# Recognition of diphthamide biosynthesis protein 3 by a nanobody

Diphthamide biosynthesis protein 3 is a small metal-binding protein that helps make diphthamide, a modified histidine in elongation factor 2. The site considered here combines its acidic N-terminal stretch with a segment rich in proline and cysteine.

Target sequence: MSYDDVEIEDMEWNEELQAYTYPCPCGDLFQITKDDLKLGEEIARCPSCSLYITVIYNIEDFSDHNRNNKPLQPSNPQSLTVA

Starting nanobody: QVQLQESGGGLVQAGGSLRLSCAASGSYDSLIIDGWYRQAPGKEREFVAGISGSGSTAYADSVKGRFTISRDNAKNTVYLQMNSLKPEDTAVYYCAVWVRYYYGGSGGGRTTYQYWGQGTQVTVSS

Backbone model:
């Protein structure tokens, strides 16, 4: 049973790890990579202990099946939900 | 800023019980974790029990079924009820908290901070 359910918007992106992170009670960070999210993984695990959390997210936000059928348009870098 | 003050430690015989308290003062925008940790002489500090802002709890395997963490939001205090104590539970017990602050202004940001108490000694005699 997961320790907690966490919305991905409440996690922090870590560029060095290429993963979303969230504080673990043990003092380390729960981690889930962007690649795992693309595969539908929901579990962020702590590397130092056996705790894990369930990550709540919309898999469409990480899907690669939005093909490059749209023109490359540098119009709004903050509109992450617009393909 | 958050300050934490532990209390409730002491000397107890094996099989006995203690209740630790951790009173928090100061301000924060959201609570992420309240936790209890312990450090025995010559060992690294280890996680004992945690409770999230939503009330979800976690325990180290060594204390499951014997220790219970709880939180009184009105008193801003977290408790650790320790039952069936064993000599290997002897340690200094620390409370810690991870909190978040949201910073206004045009950028709007958030920062997570960790605060620790000073520790309370628990000694379990055989």
């Amino acid at each position: 049973m997961s320790y907690d359910d966490v919305e991905i918007e409440d996690m922090e992106w870590n560029e060095e790890l290429q993963a979303y992170t969230y504080p673990c009670p043990c003092g380390d960070l729960f981690q889930i990579t962007k690649d795992d999210l693309k595969l539908g993984e929901e579990i962020a695990r702590c590397p130092s202990c056996s705790l894990y959390i369930t990550v709540i997210y919309n898999i469409e936000d990480f899907s690669d099946h939005n093909r490059n059928n749209k023109p490359l348009q540098p119009s709004n870098p903050q509109s992450l939900t617009v393909a | 800023q958050v300050q934490l003050q532990e209390s409730g430690g002491g000397l107890v015989q094996a099989g006995g019980s203690l209740r630790l308290s951790c009173a928090a003062s100061g301000s924060y925008d959201s609570l992420i974790i309240d936790g209890w940790y312990r450090q025995a002489p010559g060992k690294e500090r280890e996680f004992v029990a945690g409770i999230s802002g939503s009330g979800s709890t976690a325990y180290a395997d060594s204390v499951k079924g014997r220790f219970t963490i709880s939180r009184d939001n009105a008193k801003n205090t977290v408790y650790l009820q320790m039952n069936s104590l064993k000599p290997e539970d002897t340690a200094v017990y620390y409370c810690a908290v991870w909190v978040r602050y949201y910073y206004g202004g045009s950028g709007g940001g958030r920062t997570t901070y960790q605060y620790w108490g000073q520790g309370t000694q628990v000694t379990v005699s055989s």

All structures and effects described here come from computation, and none has been measured. Numbering is sequential along each chain, without an antibody scheme.

Initially, the nanobody's CDR2 meets target Tyr3 and Asp4, and CDR3 reaches target Glu9 and Asp10. CDR1 and the framework cover the target from Tyr22 to Cys26. Every replacement is in the nanobody.

## Ser56 to Arg

Ser56 in CDR2 hydrogen-bonds to target Asp4 and the backbone of target Tyr3. With Arg, predicted affinity is essentially unchanged, and the starting design remains the running best. In a shifted pose, Arg56 bonds to target Ser2 and forms a salt bridge with target Asp5. Binder positions 52 and 56 both lose their bonds to Asp4, which may cancel the gain.

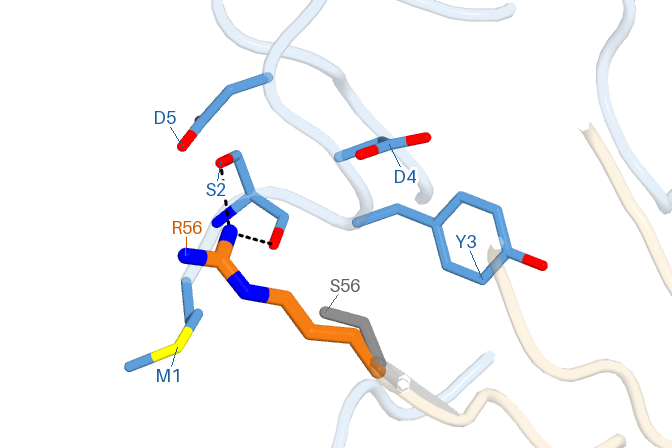
Ser56 to Arg near target Met1 to Asp5, with the old side chain gray, the new one orange and target residues blue. The close-ups each come from a single predicted structure, whose polar contacts are dashed; the description keeps to bonds found in a majority of the models.

## Ile51 to Pro and Ser56 to Ile

Ile51 in CDR2 only grazes target Tyr3, while Ser56 bonds to target Tyr3 and Asp4. This candidate is predicted to bind worse. It cannot be placed reliably, but proline may distort the strand, and isoleucine lacks serine's hydroxyl.

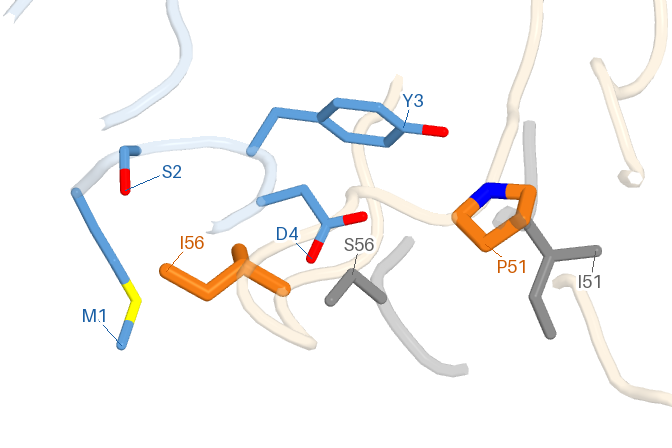
Ile51 to Pro and Ser56 to Ile, overlaid on the earlier pose near target Met1 to Asp4.

## Ala58 to Tyr

Ala58 in CDR2 rests against target Tyr3 and Leu51. Predicted affinity falls with Tyr. The new contacts are uncertain, though a ring may be too large for space that suits a methyl group.

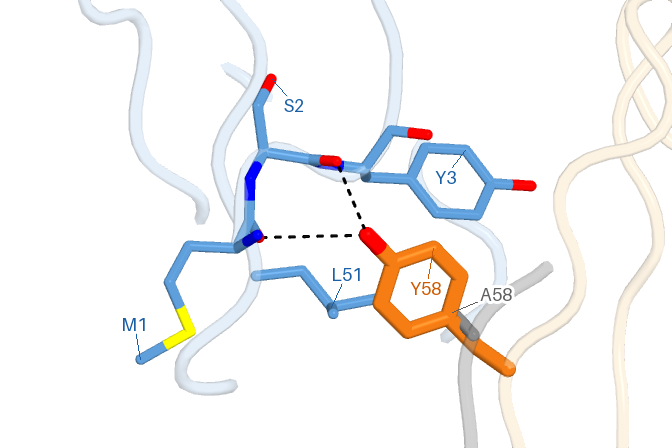
Ala58 to Tyr beside target Tyr3 and Leu51.

## Ile51 to Trp

Ile51, at the edge of target Tyr3, is now replaced alone. The candidate is expected to be a weaker binder. No dependable pose emerges; the bulky indole might disturb the shape of CDR2.

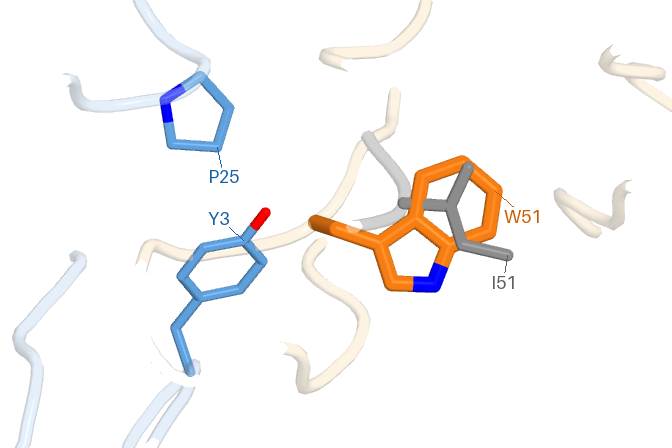
Ile51 to Trp, overlaid on the earlier pose near target Tyr3 and Pro25.

## Ser52 to Gln and Arg100 to Tyr

Ser52 in CDR2 hydrogen-bonds to target Asp4, and Arg100 in CDR3 to the backbone of target Asp10. Predicted affinity falls. The complex is too uncertain to show which replacement is responsible.

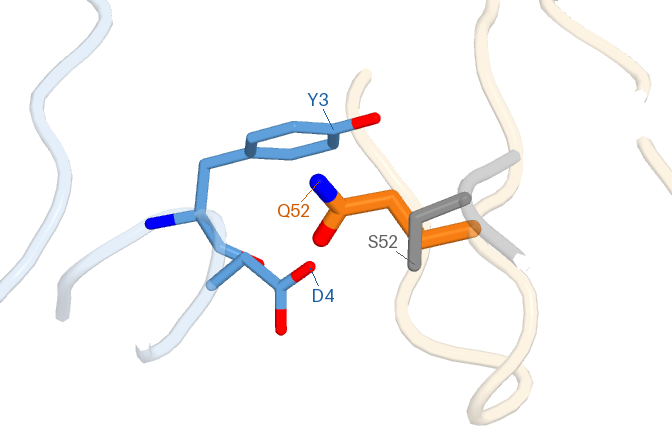
Ser52 to Gln, overlaid on the earlier pose near target Tyr3 and Asp4.

## Ile33 to Thr and Arg110 to Lys

Ile33 in CDR1 lies against target Pro23, Cys24 and Pro25, and Arg110 in CDR3 bonds to the backbone of target Glu9. Predicted affinity rises sharply, and this candidate becomes the running best.

The pose shifts. Thr33 hydrogen-bonds to target Tyr3 while still touching Pro25, and Lys110 bonds to the backbone of target Met11 and contacts target Glu12. Binder Ser52 and Ser56 give up their bonds to target Asp4, but Ser52 and the backbone of binder Ile51 gain bonds to Tyr3. This network around Tyr3 plausibly contributes, although the candidate cannot separate the two replacements.

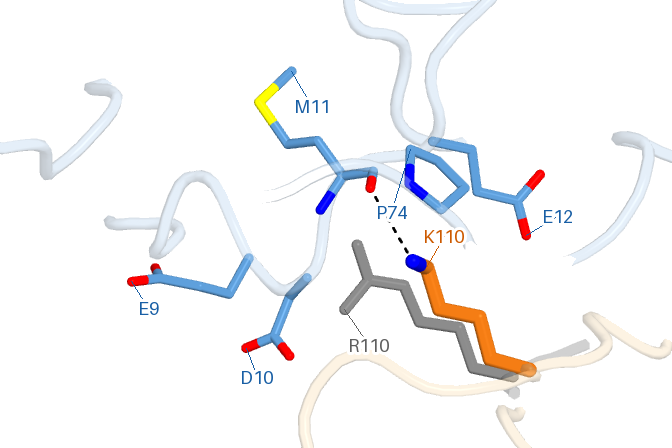
Arg110 to Lys near target Glu9 to Glu12, with the old binder overlaid on the new pose.

## Thr33 to Ile

Thr33, which bonds to target Tyr3 and touches Pro25, reverts while Lys110 stays. The candidate is predicted to bind worse. Ile33 returns to target Pro23 through Pro25, and binder Ile51 and Ser52 lose their bonds to Tyr3. This isolates a contribution from Thr33, whose hydroxyl appears to favor the Tyr3-centered pose.

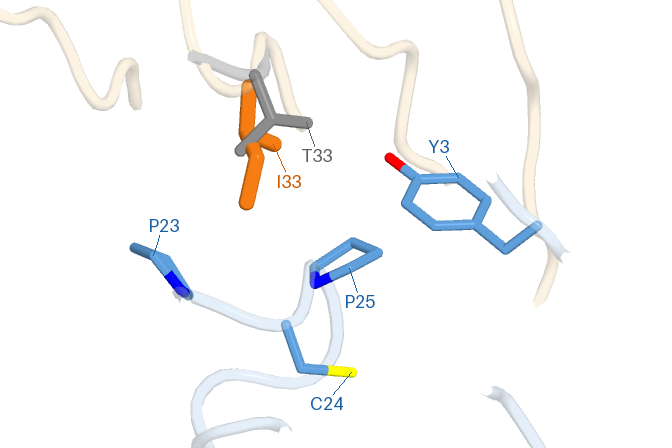
Thr33 to Ile near target Tyr3 and Pro23 to Pro25, with the old binder overlaid on the new pose.

## Ser52 to Pro

In the running best, Ser52 touches target Tyr3 and Asp4 and hydrogen-bonds to Tyr3, partly through its own backbone. With Pro, predicted affinity falls. Pro52 touches both residues in a shifted pose but makes no hydrogen bonds, probably because it has neither a backbone NH nor a hydroxyl.

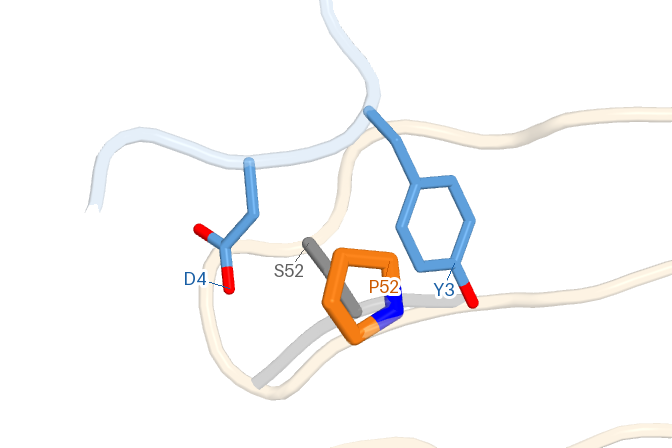
Ser52 to Pro near target Tyr3 and Asp4, with the old binder overlaid on the new pose.

## Thr33 to Met

Thr33 sits against target Tyr3 and Pro25. The Met candidate is expected to be a much weaker binder. Its placement is unresolved, but methionine lacks the hydroxyl, as isoleucine does, and its length may add crowding.

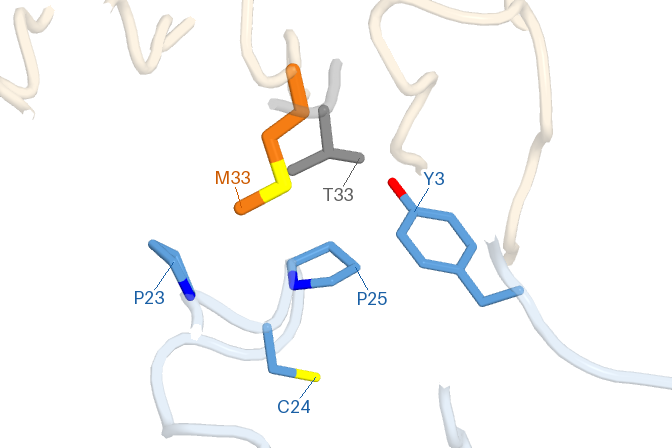
Thr33 to Met beside target Tyr3 and Pro23 to Pro25.

## Ser56 to Arg, alongside Thr33 and Lys110

Ser56 now touches target Tyr3 and bonds to its backbone. With Arg, predicted affinity rises, and the replacement joins the running best. Arg56 lies against target Met1 and Tyr3, hydrogen-bonds to target Ser2 and pairs with the carboxylate of target Asp5. The same replacement was neutral earlier, perhaps because it then cost bonds to Asp4 that this pose has already surrendered.

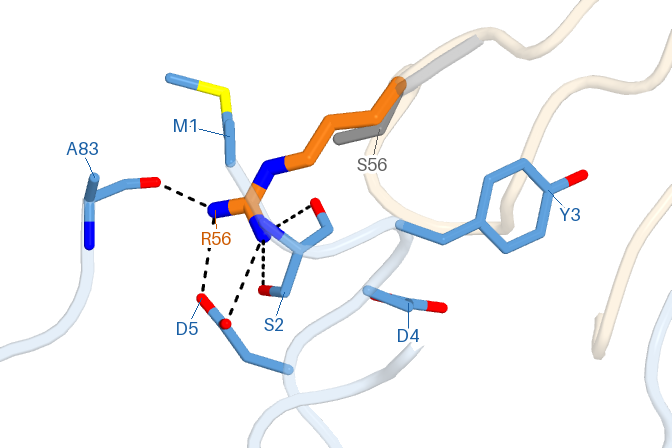
Ser56 to Arg beside target Met1 to Asp5.

## Ser52 to Arg and Lys110 to Tyr

Ser52 bonds to target Tyr3, and Lys110 now bonds to the target backbone at Glu9 and Met11. Predicted affinity falls steeply. No trustworthy structure results, so crowding by arginine and loss of lysine's amino group both remain possible causes.

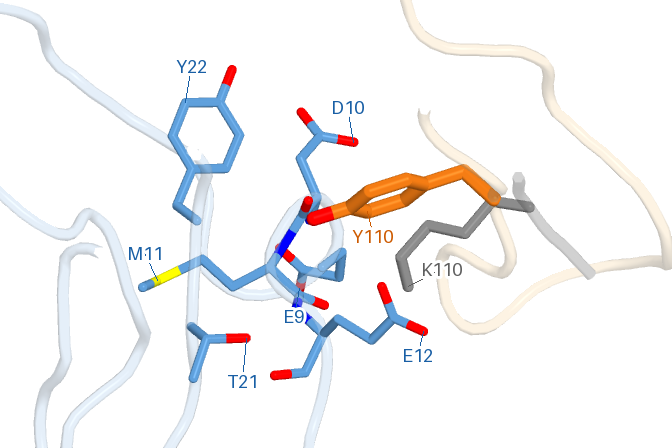
Lys110 to Tyr, overlaid on the earlier pose near target Glu9 to Glu12.

## Ser52 to Tyr

Ser52, nestled against target Tyr3 and Asp4, is replaced alone. This candidate is predicted to bind far worse. Its contacts cannot be assigned, but the ring may keep CDR2 from approaching the target backbone.

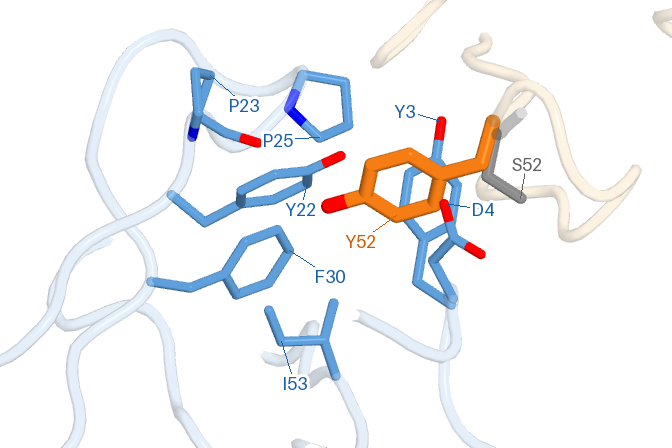
Ser52 to Tyr, overlaid on the earlier pose near target Tyr3, Asp4 and Tyr22.

## Arg100 to Leu

Arg100 hydrogen-bonds to the backbone of target Asp10. The Leu candidate is expected to be a stronger binder and becomes the running best. Leu100 and binder Tyr102 both settle against Asp10, while binder Thr33 and Phe47 regain close contact with target Tyr3 and Cys26, respectively. A snugger fit apparently outweighs the lost bond and positive charge, even beside an acidic residue.

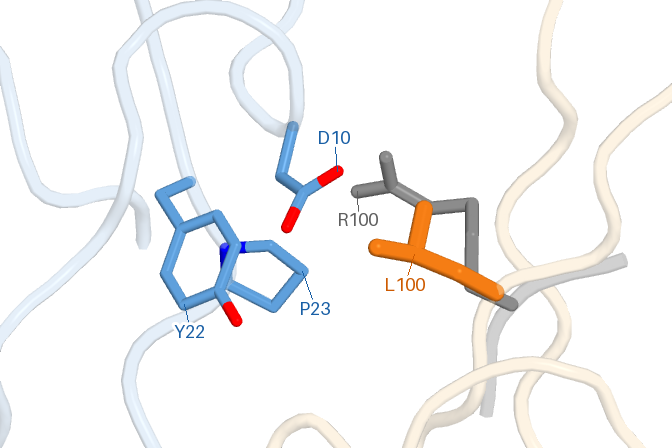
Arg100 to Leu beside target Asp10, Tyr22 and Pro23.

## Ser52 to Asp

Ser52 still bonds to target Tyr3 and touches target Asp4. Predicted affinity falls sharply with Asp. The pose is uncertain, though repulsion between the new carboxylate and Asp4 is a reasonable explanation.

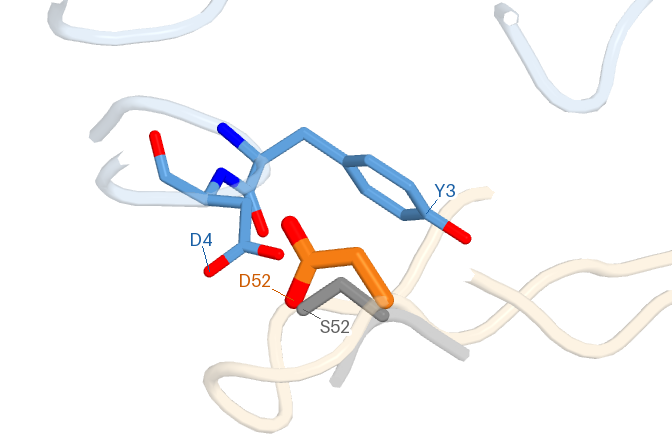
Ser52 to Asp, overlaid on the earlier pose near target Tyr3 and Asp4.

## Thr33 to Phe and Tyr102 to Asn

Thr33 bonds to target Tyr3, while Tyr102 in CDR3 touches and bonds to target Asp10. A much weaker binder is expected. No reliable arrangement is found. Phenylalanine would fit the pattern of larger nonpolar residues faring poorly at position 33, but Asn102 may also contribute.

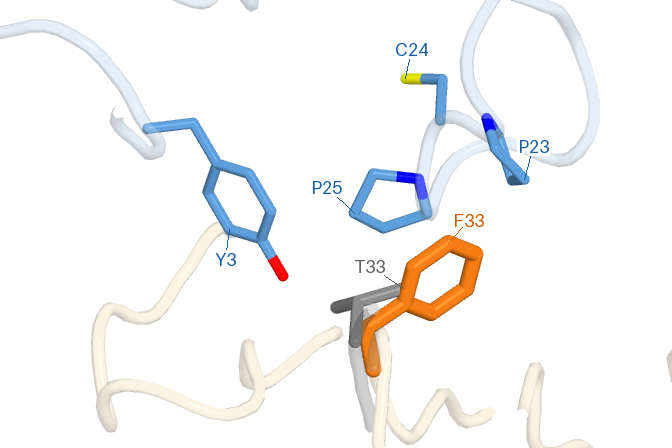
Thr33 to Phe beside target Tyr3 and Pro23 to Pro25.

## Asp34 to Glu

Asp34 in CDR1 makes only marginal contact with target Tyr3. Predicted affinity holds about steady, and the running best keeps Asp. Glu34 is just as peripheral and has the same charge, which probably explains the indifference.

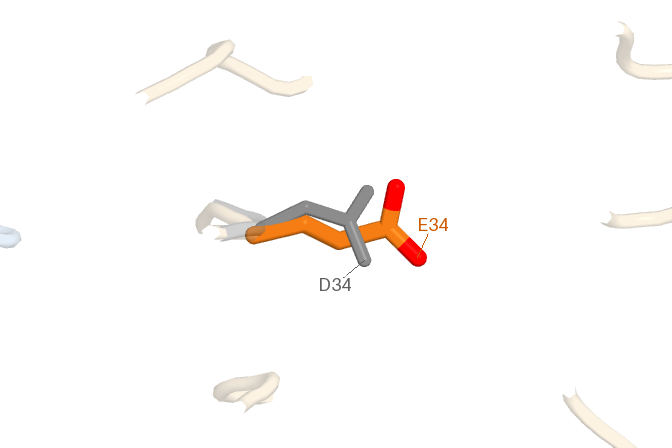
Asp34 to Glu, with no target residue near enough to be drawn.

## Ser52 to Tyr and Arg56 to Asn

Ser52 bonds to target Tyr3, and Arg56 engages target Met1, Ser2, Tyr3 and Asp5. The candidate is predicted to bind far worse. Its geometry is unresolved. Asparagine cannot keep the salt bridge, but Tyr52 alone already caused a large predicted loss, so the cost of Asn56 is unknown.

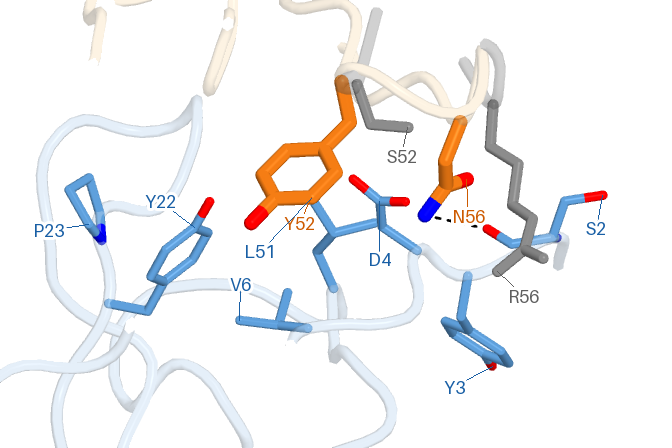
Ser52 to Tyr and Arg56 to Asn near target Ser2, Tyr3 and Asp4.

## What the target asks of a binder

The best design overall carries Ile33 to Thr, Ser56 to Arg, Arg100 to Leu and Arg110 to Lys. It is predicted to bind far better than the starting nanobody, with a confidently modelled interface.

Final sequence: QVQLQESGGGLVQAGGSLRLSCAASGSYDSLITDGWYRQAPGKEREFVAGISGSGRTAYADSVKGRFTISRDNAKNTVYLQMNSLKPEDTAVYYCAVWVLYYYGGSGGGKTTYQYWGQGTQVTVSS

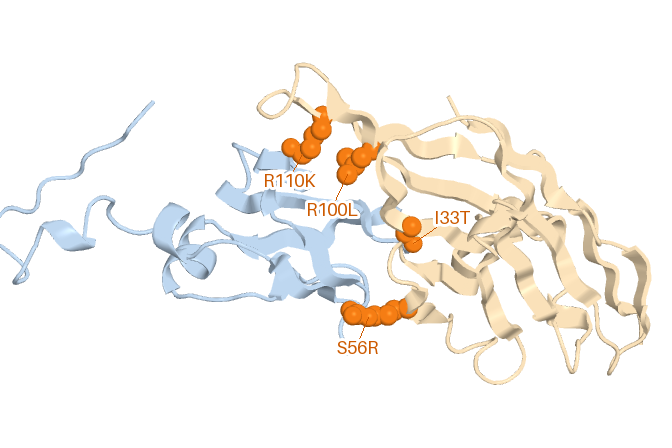
The final complex, with the target pale blue, the binder pale orange and side chains that differ from the start as orange spheres.

The predictions favor an interface organized around target Tyr3, held by small hydroxyl-bearing residues at binder positions 33 and 52 and by the CDR2 backbone. In that pose, they favor Arg56, which is long enough to span the target's N-terminus and pair with Asp5. In CDR3, Leu100 is preferred to Arg beside target Asp10, which binder Tyr102 also engages. Lys110 bonds to the nearby target backbone, though its separate benefit is not established. Binder Ile32, Tyr37, Phe47 and Trp98, never varied, provide nonpolar and aromatic cover for the target segment from Tyr22 to Cys26.

The predictions disfavor larger nonpolar residues at binder position 33, bulky aromatic rings at 51 and 58, and proline, bulk or negative charge at 52.